# A helical minibinder against a DUF6504 protein

The starting design was a 94-residue minibinder that laid two helices against a DUF6504 domain-containing protein from a Chloroflexota bacterium.

Target: MSHFWPAALPIEVDGDETAAPARITWRCRSLRIARVLERWRIDEAWWQRRIWREYFVVYTEDGLILAVYRDLGTRRWWLQRIYD

Starting design: SIKIMLEQLIEQDNKLLALYDDWKNNGGSEIRFRLRHEDQIVLYAEFLEVAKGSGVDKKLLKEFEALAKEFAANPDSREAILKMIDITKKMLAQ

This is the structural model for those sequences.
């Protein structure tokens, strides 16, 4: 398997399953969400699987912008990108 | 199976092109486009891995790989997206 792109990192998210994330825990760091900047879903076929995700672009109280998503099939959360 | 993947890539490339145009012309999200562009790079890489074992025309596969690298290197290029659509359609026509 060729890796031209780093895989998204698993994260823990506090909040209601249907709500926007309130806090993201990544390794030993806890990041409080100050504002959700963008929110959207994708639902696409790829091979014999479903790419079914809800994306959130969030601004943290520490001044970071993060792109995270929840896999809607597994309900697990992933960190895709950190913007500084 | 390879045919199905190629059909799915064309659909995904067209969605990416629409996101690009939405960003550039209609006030759409740059971040949404860039995240989808990143995801598309992964899908091209997965296709290349599957296609290596499938008996696909090696010349076309090398051309696809070269264009995918150009695509990854030029995240702001509409032309790079169009080139991916073109090579994918060419492979599908085989």

Binder helix 2 ran across the target's strands, with I31 and L35 on a largely hydrophobic patch and R36, E38 and D39 paired with opposite charges. Farther along, binder L43, F47 and V50 joined M5, Q8, L9 and Q12 of helix 1 around target W46 and W47.

All structures and effects described here were computed, and none came from experiment. Each trial changed the binder and was compared with the baseline, the best design up to that point.

## Around the target's W46 and E44

In the L43R variant, the binder's predicted hold on the target was much weaker. Binder L43 had rested against target W46, and with arginine the complex could not be modelled reliably. A long, charged side chain was probably a poor substitute for leucine against the indole ring.

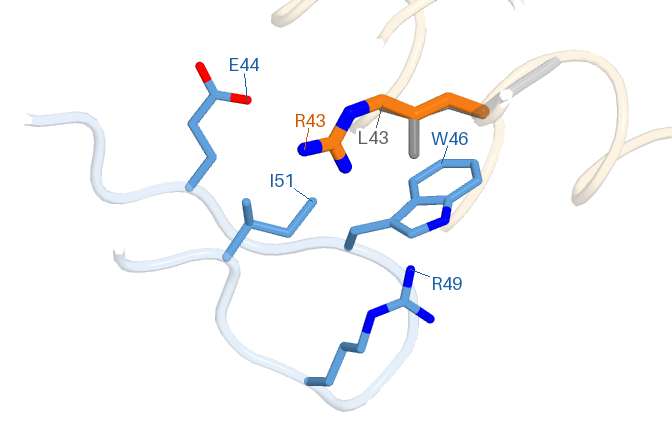
L43R, laid onto the baseline's pose near target E44, W46, R49 and I51, with the old side chain gray, the new one orange and target residues blue. Only one of the repeated predictions is pictured each time, with dashes for its possible hydrogen bonds; the text follows the consensus of the predictions, so the two can differ.

With F47Y, the binder was expected to bind far more loosely. Binder F47 had also leaned on target W46, and the variant had no dependable placement. Tyrosine adds only a hydroxyl, which suggested that this spot lacked either room or a partner for a polar group.

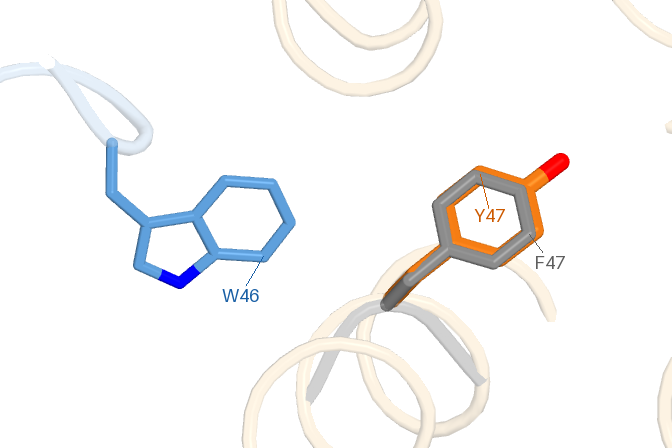
F47Y, laid onto the baseline's pose beside target W46.

K15F was predicted to be about as effective a binder as the baseline. Binder K15 had only grazed target D43 and E44, and phenylalanine just brushed E44. Neither side chain engaged this acidic edge much, and the change was not kept.

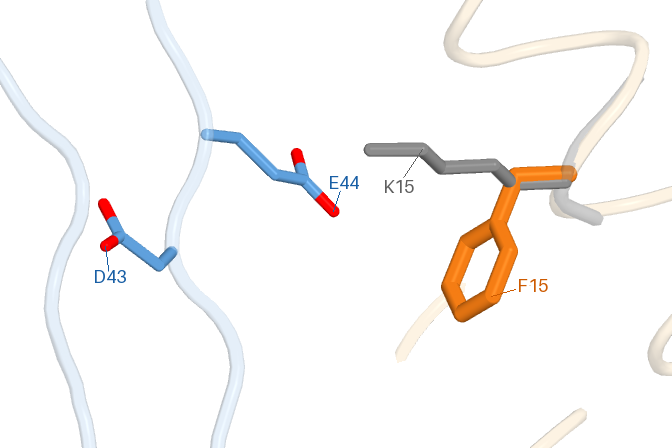
K15F beside target D43 and E44.

Following Q12V, computed affinity stayed roughly level. Binder Q12 had hydrogen-bonded to the backbone of target A45 and touched W46. The shorter valine gave up both and scarcely reached target E44, while binder F47 lost contact with W46. The glutamine's contacts therefore seemed dispensable, though the baseline stayed as it was.

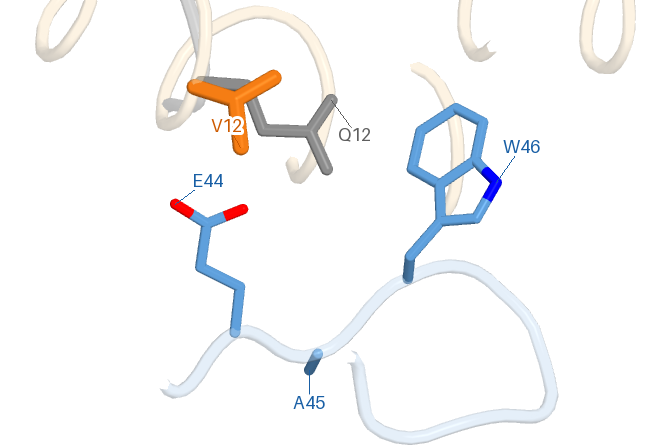
Q12V near target E44, A45 and W46.

L43Q made the binder far less potent in the prediction. The leucine's contact with target W46 was again removed, and no trustworthy complex emerged. Since a neutral amide fared as badly as arginine, the likely problem at binder position 43 was polarity in general.

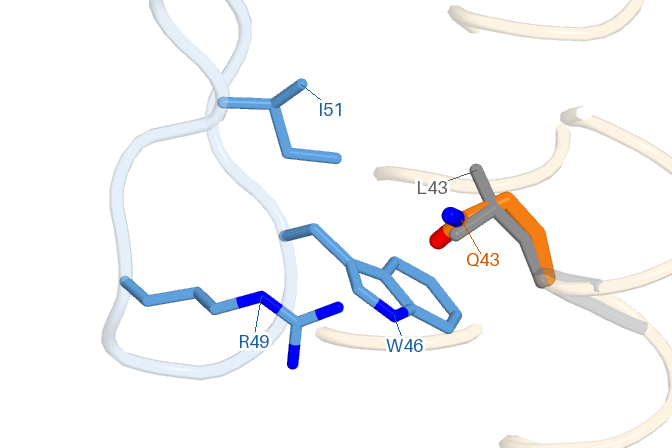
L43Q, laid onto the baseline's pose near target W46, R49 and I51.

## Helix 2 across the target's strands

In the variant combining I31F, R32K and F47Y, the modelled hold was much weaker. Binder I31 had touched target V57 and Y83, R32 had lain along target W40, and F47 had met target W46. The variant's position was too uncertain to read new contacts. F47Y alone had caused a similar loss, so the trial said little about the other two changes.

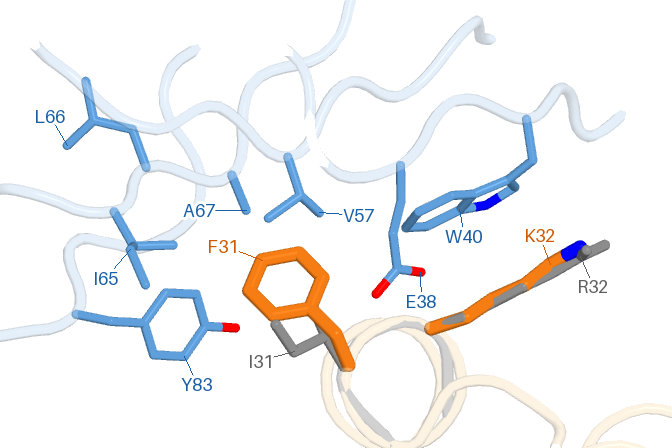
I31F and R32K, laid onto the baseline's pose near target E38, W40, V57 and Y83.

With E38A and A45V together, predicted binding was looser. Binder E38 lost its salt bridge to target R81, leaving an alanine that hardly reached target F4. Binder A45 had skimmed F4, whereas valine made no lasting contact. Binder I41 and F47 also parted from target W5 and W46, respectively. The missing charge pair was a plausible cause, but it was not isolated.

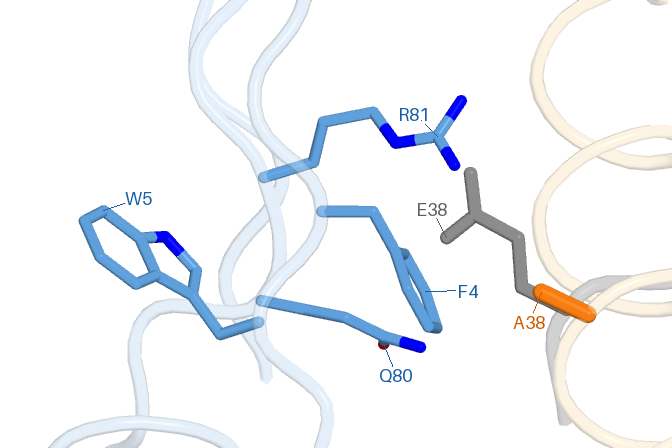
E38A near target F4, W5, Q80 and R81.

The variant with E38D and I41V was a weaker binder in the model. Aspartate kept the salt bridge to target R81, and valine touched target F4 as well as the W5 that isoleucine had met. Elsewhere, binder M5, Q8 and L9 all came off target W46, with Q8 and L9 now against W47. The two shorter side chains may have shifted the binder's seating, and keeping the charge pair was not enough.

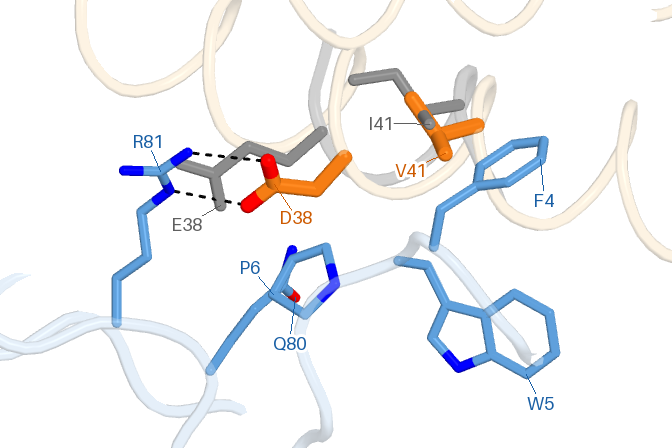
E38D and I41V near target F4, W5, P6, Q80 and R81.

Following Q12E and D39E, expected affinity fell sharply. Binder Q12 had bonded to the backbone of target A45, while D39 had formed a salt bridge with target R53 and hydrogen bonds with Y55 and Q80. The variant could not be placed with confidence. One change put an acid near target E44 and the other lengthened an acid within a close polar network, so either could have been responsible.

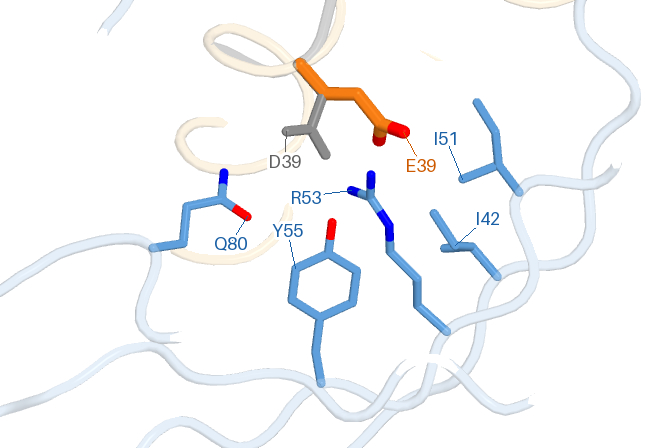
D39E, laid onto the baseline's pose near target R53, Y55 and Q80.

## The target's E44 edge and central face

Q12L with R34K made the binder more potent in the prediction, and this became the baseline. Leucine traded the glutamine's contacts with target A45 and W46 for a seat against target E44, presumably along its methylene groups. Binder position 34 stayed clear of the target with either residue. Leucine's longer reach than valine's offered an explanation, although a contribution from R34K could not be excluded.

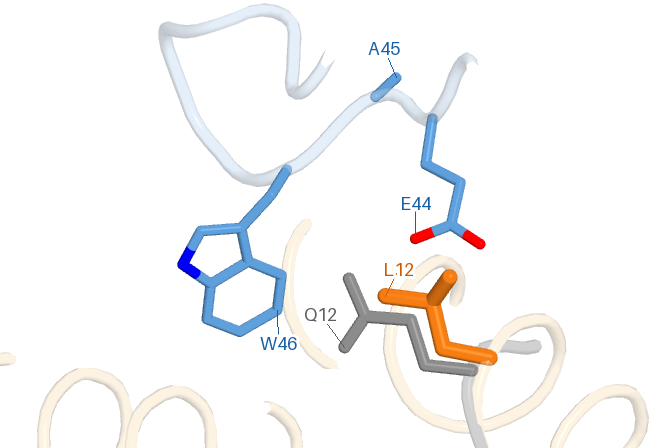
Q12L near target E44, A45 and W46.

In the L9F and L35F variant, the predicted hold was far weaker. Each phenylalanine kept the leucine's partners: target W46 for binder position 9, and target W40, Y55, A67 and Q80 for position 35. Some contacts appeared elsewhere, while binder I31 lost target Y83 and I41 lost target W5. The contacts did not explain so large a drop, though the bulkier rings may have crowded the interface.

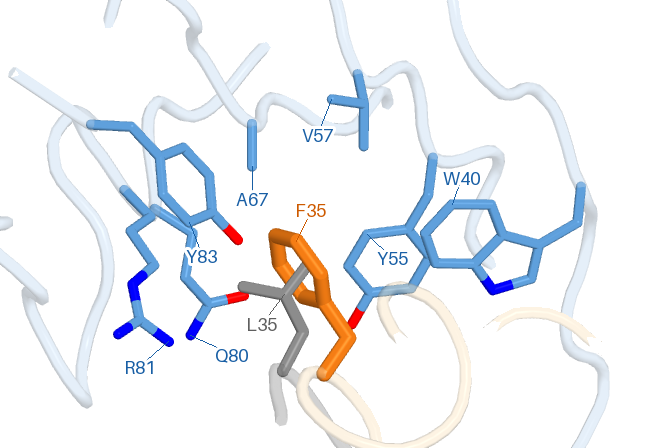
L35F among target W40, Y55, A67 and Q80.

Once D39N was introduced, the binder was expected to bind more tightly, and the change was carried forward. Asparagine gave up the salt bridge to target R53 and the hydrogen bond to Y55, kept the bond to Q80, and touched F4. Binder E38 also settled against target R81. Burying a carboxylate among these residues may have cost more than its salt bridge returned, whereas an amide of similar size can hydrogen-bond without that charge.

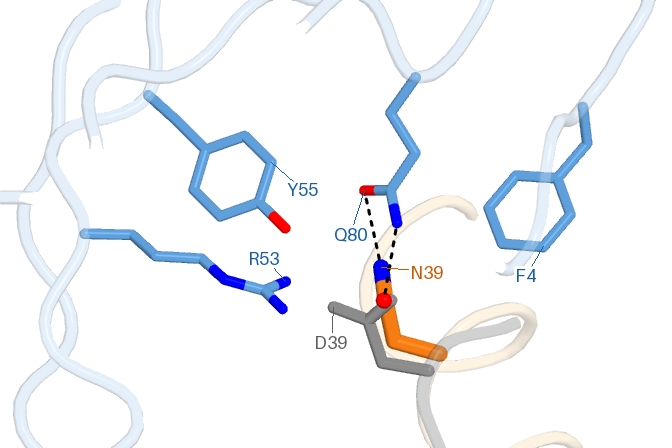
D39N near target F4, R53, Y55 and Q80.

The variant with N14S, R36M and I41A was predicted to be a stronger binder, and it became the baseline. Binder R36 had paired with target E44, whereas methionine lay against target W40, I42 and Y55, a surface suited to a flexible, nonpolar chain. Binder K15 took up a salt bridge with E44, and N39 gained a hydrogen bond to target R53. Binder positions 14 and 41 had no stable target contact before or after. Methionine was the most direct explanation, but it was not tested alone.

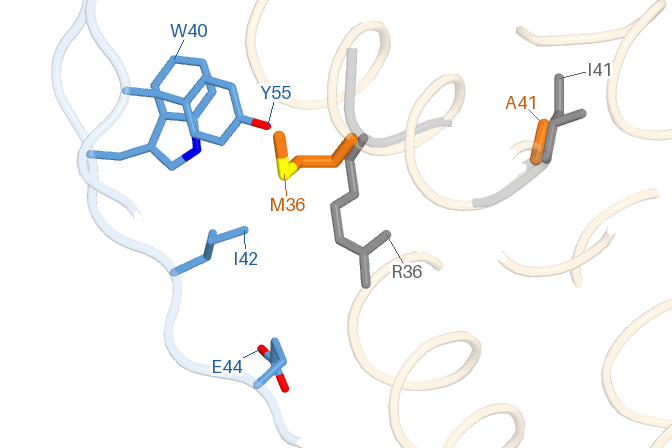
R36M and I41A, with target W40, I42, E44 and Y55.

Following S29K and L35N, computed affinity dropped steeply. Binder S29 had hydrogen-bonded to target E38, which lysine touched without forming a salt bridge. Binder L35 had nestled among target F4, W40, Y55, A67 and R81, and asparagine retained only W40 and Y55. A polar group probably filled this largely hydrophobic site poorly, though the lysine may have shared the blame.

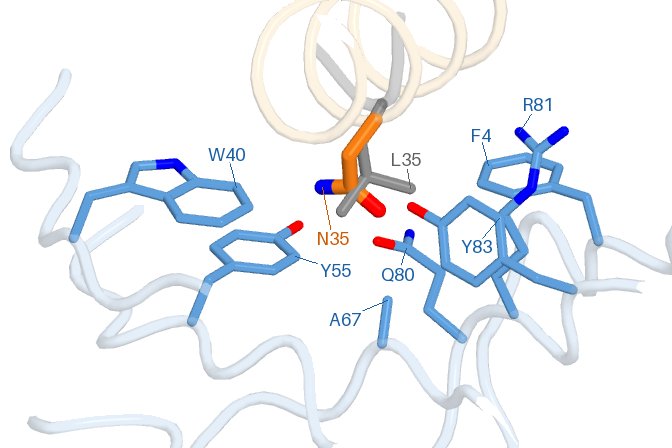
L35N among target F4, W40, Y55, A67 and R81.

## The rim of the interface

Q8I left the binder less potent in the model. Binder Q8 had touched target A45 and W46 and hydrogen-bonded to the backbone of W47. Isoleucine kept only the W46 contact, and binder L35 moved off target F4 and Y55 toward Q80. The backbone bond, which a hydrocarbon side chain cannot make, likely helped position helix 1.

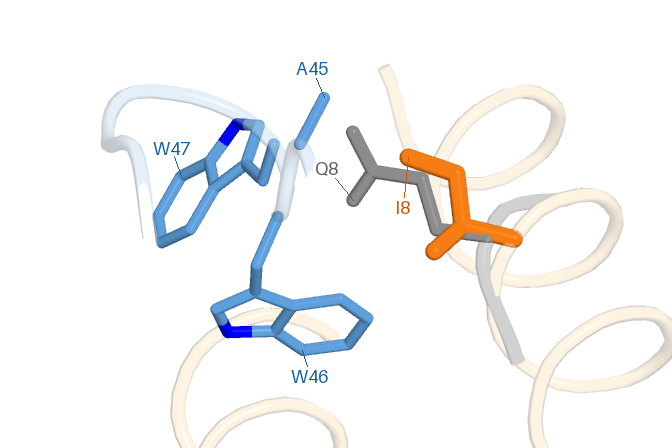
Q8I near target A45, W46 and W47.

In the variant combining Q8V, L12K and I31F, the predicted hold was weaker. Valine, like isoleucine, kept target W46 but lost A45 and the bond to W47. Lysine added a salt bridge to target E44, which leucine had simply touched. Phenylalanine extended the contact at binder position 31 from target V57 to L37, I65 and Y83. These gains came alongside lost contacts from binder M36 to target I42 and from N39 to target R53. The result fitted a need for glutamine at binder position 8 without separating the three changes.

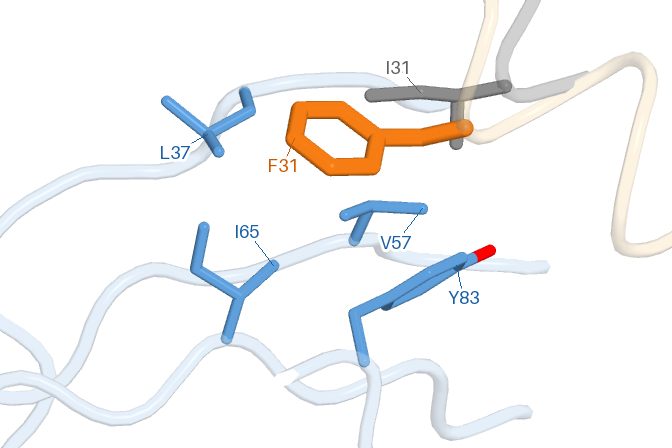
I31F among target L37, V57, I65 and Y83.

With E38L, the binder was expected to bind more loosely. Binder E38 had lain against target F4 and R81 and formed a salt bridge with the arginine. Leucine kept only F4, and the hydrogen bond from binder N39 to target R53 also disappeared. Together with the alanine and aspartate variants, this suggested that both the charge and the length of glutamate mattered.

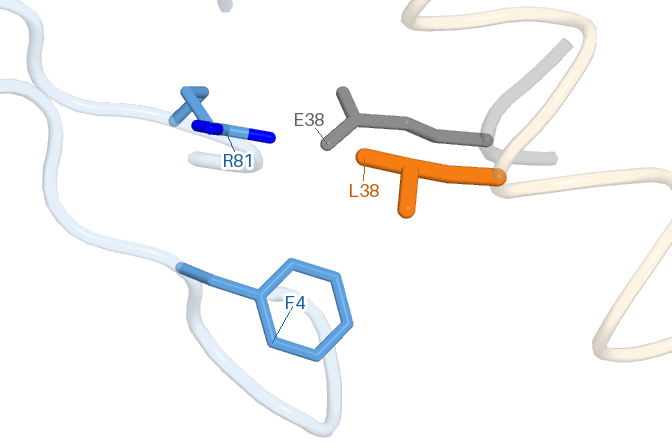
E38L beside target F4 and R81.

## What the target wants from a binder

The best design carried Q12L, N14S, R34K, R36M, D39N and I41A. Its interface was modelled with confidence, and it was predicted to bind far better than the starting design.

Final design: SIKIMLEQLIELDSKLLALYDDWKNNGGSEIRFKLMHENQAVLYAEFLEVAKGSGVDKKLLKEFEALAKEFAANPDSREAILKMIDITKKMLAQ

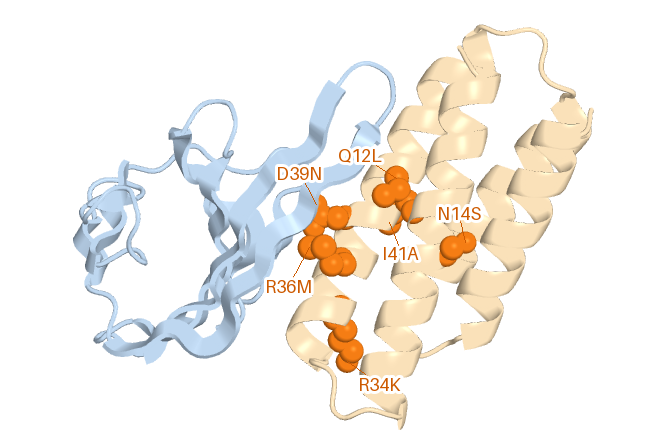
The whole final complex, with the target pale blue, the binder pale orange and the side chains that differ from the start as orange spheres.

The predictions favored a nonpolar surround for target W46 and W47, supplied by binder M5, L9, L43, F47 and V50. Polar replacements at 43 and an added hydroxyl at 47 were very costly. On the target's strands, they favored leucine at binder position 35 and methionine at 36, while leucine at 12 suited the flank of target E44. The evidence for all three came from combined changes.

The favored polar side chains were specific: glutamine at binder position 8 for the backbone of target W47, glutamate at 38 for target R81, and neutral asparagine at 39, which in the final model bonded to target R53, Y55 and Q80. The predictions argued against hydrophobic substitutes at 8 or 38 and against enlarging both 9 and 35. They also cautioned against preserving every salt bridge, since the design improved in both trials that gave one up at binder position 36 or 39.